A proline in a target loop stood out at this site, with binder side chains from both the framework and CDR3 gathered around it. The target was a bacterial thioesterase domain-containing protein, and the binder was a 115-residue nanobody.

Target sequence: MSIIELLGLKTTLISAEKTIVSVSVSDKLMQPYGIVHGGVNALLAETAASLGAKATLPPEYIPVGVDIQTHHLKAVSAGHLIATAEPINIGHSIQVWSVTIHEQTANIVTSFSTVTIKCQKNNK

Starting binder sequence: QLQLVESGGGLVQAGGSMRLSCAASRNIENYIMGWHRQAPGKQRELVAKIVLDTPNYADSVKGRFTISRDNTKNTVYLQMNSLKVEDTAVYYCAAASLFSPGSYWGQGTQVTVSS

Predicted starting complex, target first:
């Protein structure tokens, strides 16, 4: 079972211009203090950016995460987290994506990330 | 492990329509499915692809071609309308896994548009 399936990540849009990944807040995401673990923000951001990057690539190319910087802006204890990835730069070998996460009910930004993706040919 | 077989190609007059089909050997839900074409003496180019329910088209076919898929039949379609002579090419079905490495190609089907 992949981490995407285990945590219930749902993908509603994948394109070169925008990618949206969401998750319902549940006990599986919680840290001991009753708030969503900060690592979930990075997981959502990496996933959204990688899917967006994949959408820009020929079939034989795969996106490989190189770097991620995540800012945890607000604690979340309930609701739905929506990660929206948009490209900053789509190069031949390196792409940079911005990912904004908001909580749907309160409509507030809870996290922001930049994700660097290396695009490499899968010569299998 | 994913095998793709194209069908529906042939000869058609300019202005006509044609529908290509791509049968996959197993479920395609988690794949980016696409159609590429290669005209004689040219590089293979993307025609259309579909990610989940979102299609994307090359500028040269936008408004004339429609990609769709039926996950229950493991089949992807390319509806080609208002065909032009420059659409003449071998058309290839392609699949790329969303969540793992892996890409697959069919053997192609010839489309010839005559004036």

All structures were predicted, and effects on binding were computed from them rather than measured. Numbering runs sequentially along each chain, without an antibody scheme.

At the start, binder His36, Ala96, Ser103 and Trp105 surrounded that proline, target Pro59. CDR2 lay against the target strand from Thr11 to Ile14, and all three CDRs reached the helix carrying Leu51, Lys54 and Ala55.

## Round 1: Ser97

Mutating serine 97 to aspartate in CDR3 was predicted to be binding-neutral. Both side chains only grazed target Lys54, so the added negative charge gained no salt bridge. The mutation was not kept.

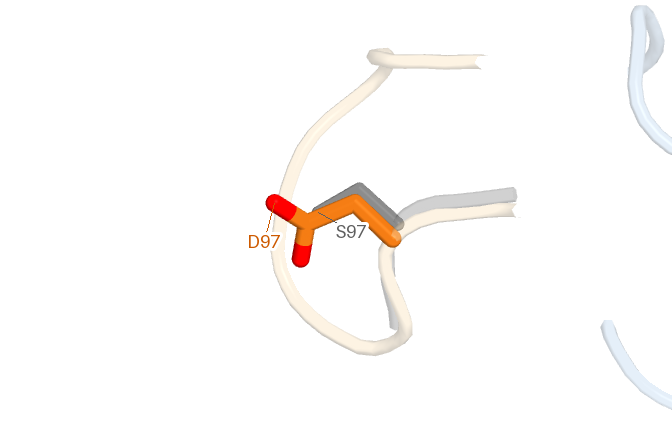
Serine 97 to aspartate, old side chain gray and new orange, with no target residue (blue in other close-ups) near enough to draw. Throughout, dashed lines are the polar contacts of just the one model drawn; the text counts only contacts that most of the models share.

## Round 2: Ser97

Following mutation of serine 97 to isoleucine, the modelled complex was less stable. Serine had brushed target Lys54, whereas the variant could not be placed reliably. A branched hydrophobic group may suit this peripheral position poorly, and serine stayed.

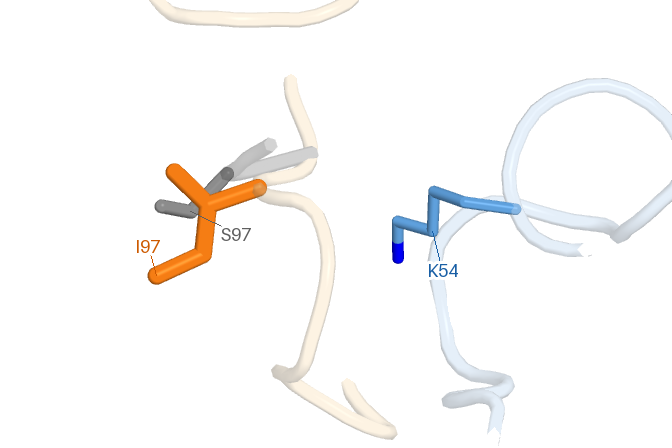
Serine 97 to isoleucine, overlaid on the parent pose, with target Lys54.

## Round 3: Gly102

With glycine 102 changed to aspartate in CDR3, predicted binding was better. Glycine had lightly touched target Asn122, and aspartate held no consistent contact, so direct contacts did not explain the gain. Replacing a flexible glycine may have steadied the loop. Asp102 entered the parent sequence.

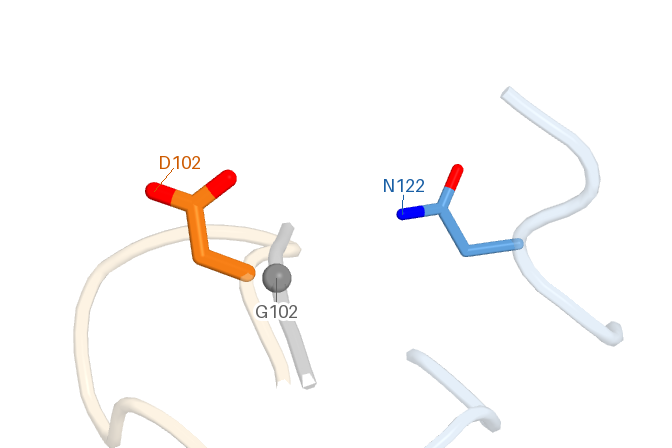
Glycine 102 to aspartate, with target Asn122.

## Round 4: Ile32

Mutating isoleucine 32 to threonine in CDR1 was a large predicted loss for binding. Isoleucine had rested against target Lys54, and the variant had no dependable pose. Lysine offers a long hydrocarbon stem, which the smaller, more polar threonine probably covered less well. Ile32 was retained.

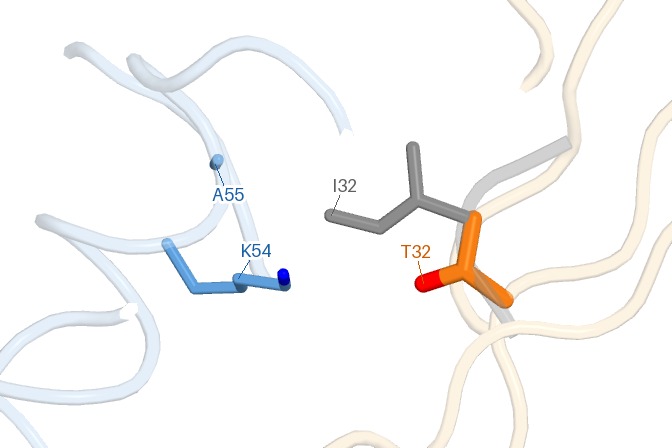
Isoleucine 32 to threonine, with target Lys54 and Ala55.

## Round 5: Ser103

After mutation of serine 103 to arginine in CDR3, the complex was predicted to be far less stable. Serine had sat against target Pro59, but with arginine the binder's placement became uncertain. The long, charged side chain may not have fitted beside the proline ring, and it was discarded.

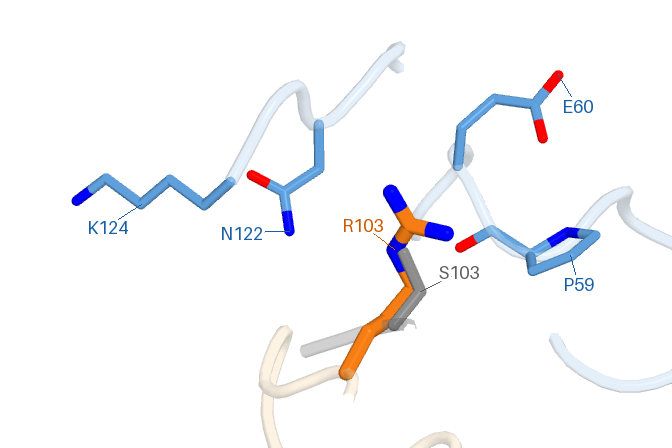
Serine 103 to arginine, with target Pro59, Glu60, Asn122 and Lys124.

## Round 6: Phe99

Under the CDR3 mutation of phenylalanine 99 to tyrosine, computed binding was better. Both rings lay against Leu51 on the target helix. The hydroxyl made no identified hydrogen bond, though it may have suited a partly exposed ring edge. Tyr99 joined Asp102 in the parent sequence.

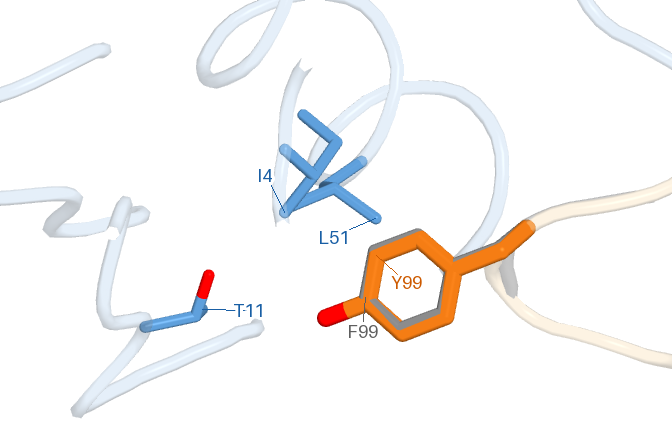
Phenylalanine 99 to tyrosine, with target Ile4, Thr11 and Leu51.

## Round 7: Asn56

Changing asparagine 56 to lysine in CDR2 was neutral for predicted binding. Neither residue engaged the target consistently, which probably explained why the extra length and charge mattered little. The parent sequence stood.

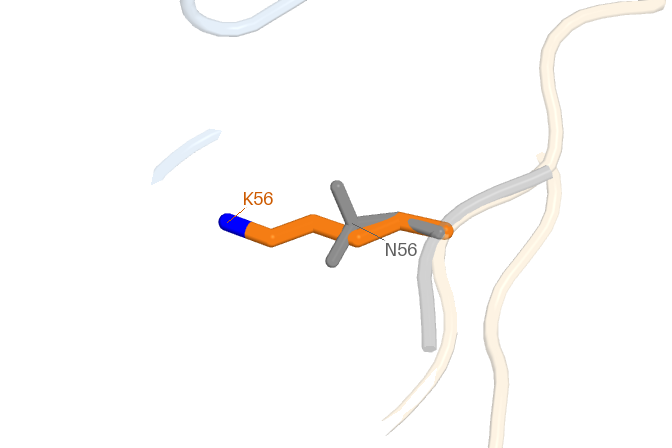
Asparagine 56 to lysine, with no target residue close enough to draw.

## Round 8: Lys49

Following mutation of lysine 49 to tyrosine in CDR2, the modelled complex was much less stable. Lysine had donated a hydrogen bond to the backbone of target Ala55, and the variant gave no trustworthy arrangement. A rigid ring probably could not put its hydroxyl where the flexible lysine had put its amine. Lys49 stayed.

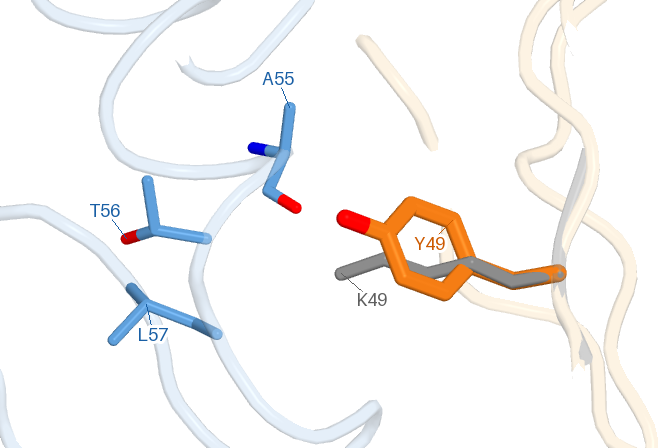
Lysine 49 to tyrosine, overlaid on the parent pose, with target Ala55, Thr56 and Leu57.

## Round 9: Ser97

With serine 97 again mutated to aspartate, now alongside Tyr99 and Asp102, predicted binding was essentially unaffected. Contact with target Lys54 remained marginal for either residue, even in the altered loop. Serine was kept.

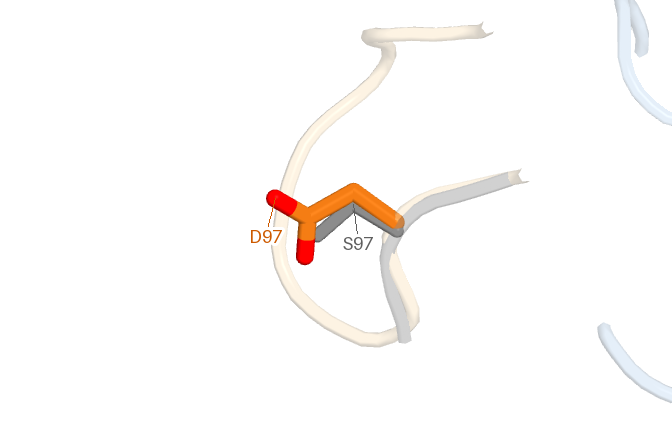
Serine 97 to aspartate in the updated parent sequence, with no target residue within drawing range.

## Round 10: Ala96

Mutating alanine 96 to valine in CDR3 was a large loss for computed binding. Valine kept alanine's contact with target Pro59 and also reached Lys54. Elsewhere, binder Leu52 met target Thr12, binder Tyr99 met target Ile4, and binder Ser97 formed a backbone hydrogen bond to target Lys54.

These added contacts did not account for the loss. Valine's branch may have crowded a tight space and shifted the interface into a poorer fit. Alanine remained.

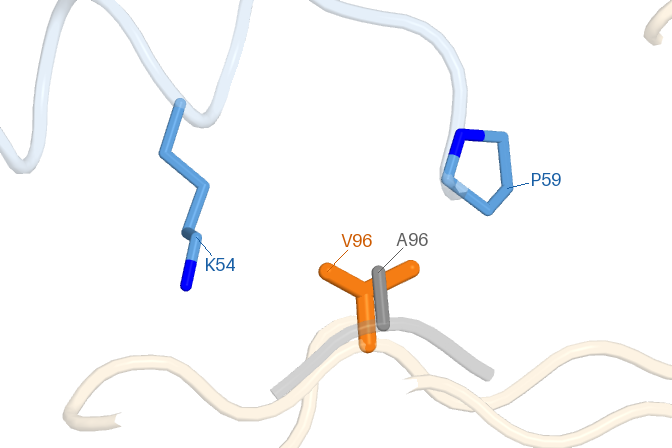
Alanine 96 to valine, with target Lys54 and Pro59.

## Round 11: Pro55

Following mutation of proline 55 to threonine in CDR2, the predicted complex was more stable. Neither residue made lasting contact with the target, but nearby binder Leu52 gained packing against target Thr12. Releasing proline's backbone constraint may have let the loop settle along the strand. Thr55 was carried forward.

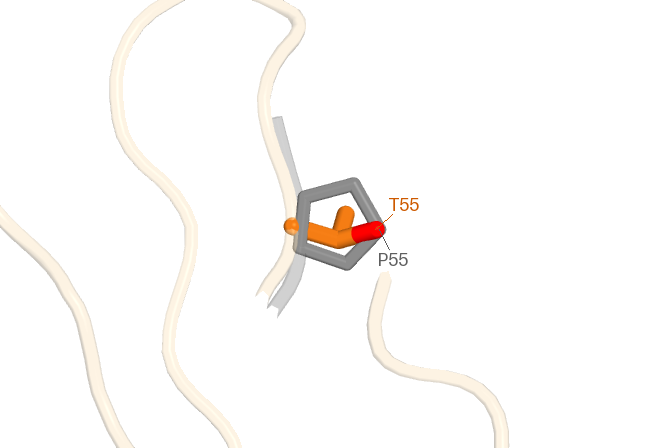
Proline 55 to threonine, with no target residue near enough to show.

## Round 12: Val51

With valine 51 changed to isoleucine in CDR2, modelled binding was about the same. Isoleucine preserved the contact with target Ile14 and extended to Ala55. There seemed to be room for the extra carbon but little reward for it, so the parent sequence kept valine.

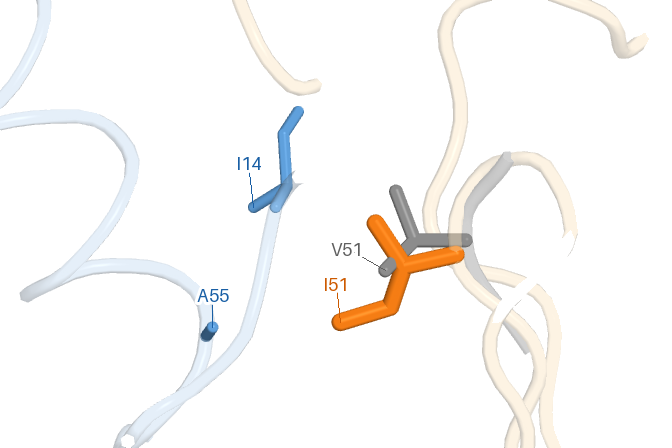
Valine 51 to isoleucine, with target Ile14 and Ala55.

## Round 13: Leu52

Mutating leucine 52 to histidine in CDR2 was a predicted loss for binding. Leucine had stretched along target Thr11, Thr12, Leu13 and Ile14, whereas histidine held only Thr11. A flat, polar ring probably matched this surface less well than an aliphatic chain. Histidine was not adopted.

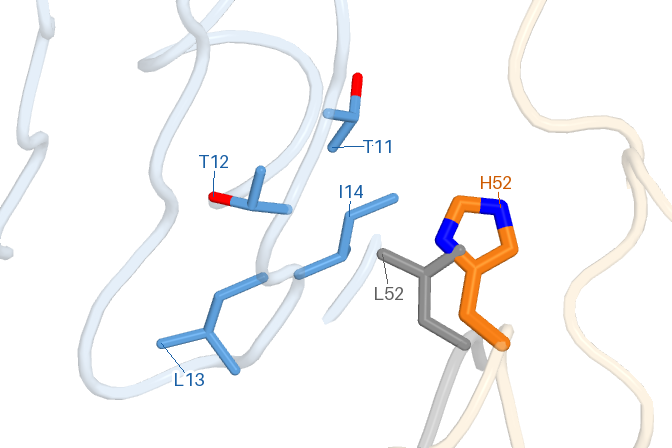
Leucine 52 to histidine, with target Thr11, Thr12, Leu13 and Ile14.

## Round 14: Leu52

After mutation of leucine 52 to serine, the computed complex was far less stable. Serine, apparently too short to reach, lost leucine's hold on the target strand. Binder Thr54 gained a hydrogen bond to the backbone of target Ile14, which evidently did not replace the lost packing. The mutation was dropped.

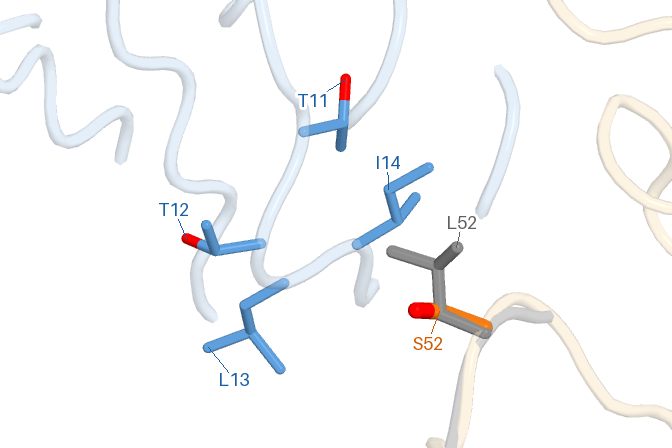
Leucine 52 to serine, with target Thr11 through Ile14.

## Round 15: Leu52

Under mutation of leucine 52 to tryptophan, predicted binding was much worse. Tryptophan still touched target Thr11, Thr12 and Ile14 but lost Leu13, while binder Ala94 gained contact with target Pro59. So modest a change in contacts did not explain the size of the loss, though the bulky indole may have strained the fit. Leucine stayed.

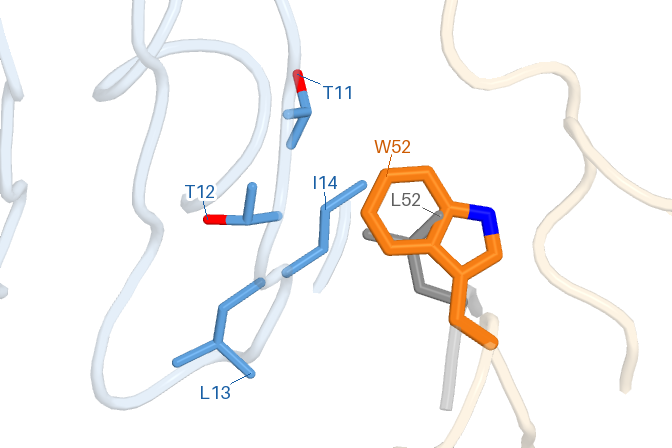
Leucine 52 to tryptophan, with target Thr11 through Ile14.

## Round 16: Leu52

Changing leucine 52 to phenylalanine was a loss for modelled binding. The ring kept target Thr11 and Ile14 but gave up Thr12 and Leu13. Together with the other substitutions here, this suggested that the strand favored leucine's shape as well as its hydrophobicity. The parent sequence was unchanged.

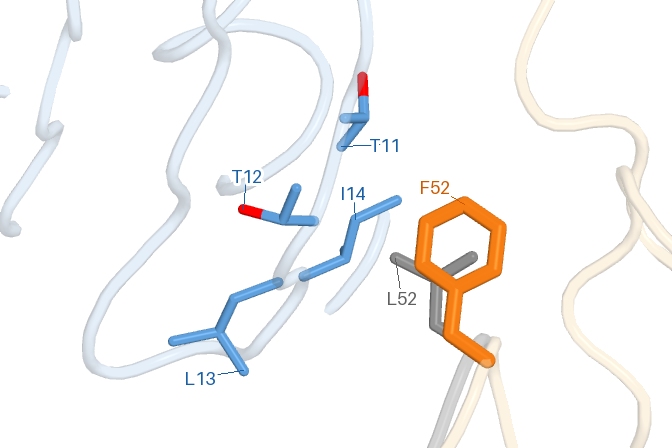
Leucine 52 to phenylalanine, with target Thr11 through Ile14.

## The resulting design

The best design came from round 11 and combined proline 55 to threonine, phenylalanine 99 to tyrosine and glycine 102 to aspartate.

Final binder sequence: QLQLVESGGGLVQAGGSMRLSCAASRNIENYIMGWHRQAPGKQRELVAKIVLDTTNYADSVKGRFTISRDNTKNTVYLQMNSLKVEDTAVYYCAAASLYSPDSYWGQGTQVTVSS

Its predicted binding was far better than that of the starting design, and its interface was modelled with confidence. Binder Asp102 now formed a salt bridge with target Lys124, which had not been evident when the aspartate was introduced. Neighboring binder Pro101 lay against target Ile62 and Asn122 and made a backbone hydrogen bond to the latter.

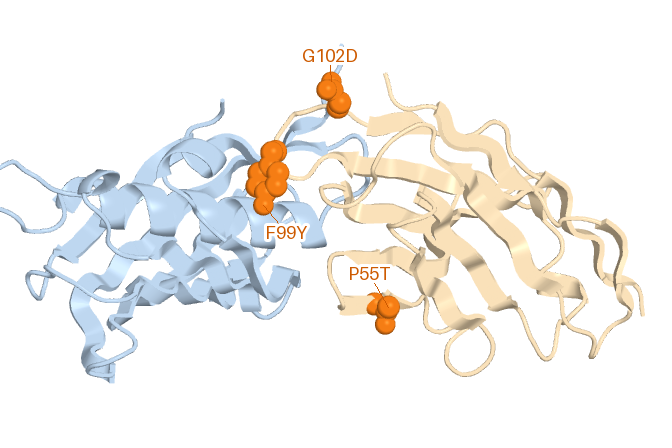
The final complex, target pale blue and binder pale orange, with side chains that differ from the start as orange spheres.

## What the predictions favored

Along the target strand, the predictions favored medium-sized aliphatic binder residues: leucine at 52, and valine or isoleucine at 51. At the helix, they favored binder Ile32 against target Lys54, binder Lys49 bonding to the target Ala55 backbone, and tyrosine over phenylalanine at 99 against target Leu51. Around target Pro59, the small binder residues Ala96 and Ser103 were preferred. Binder His36, Leu98, Pro101 and Trp105 also carried the interface, but were never varied.

At the margins, threonine was favored over proline at binder position 55, and aspartate over glycine at 102, while lysine at 56 or aspartate at 97 made little difference. The predictions argued against added bulk beside target Pro59, and against binders with threonine at 32, tyrosine at 49, isoleucine at 97, or a small polar or aromatic side chain at 52.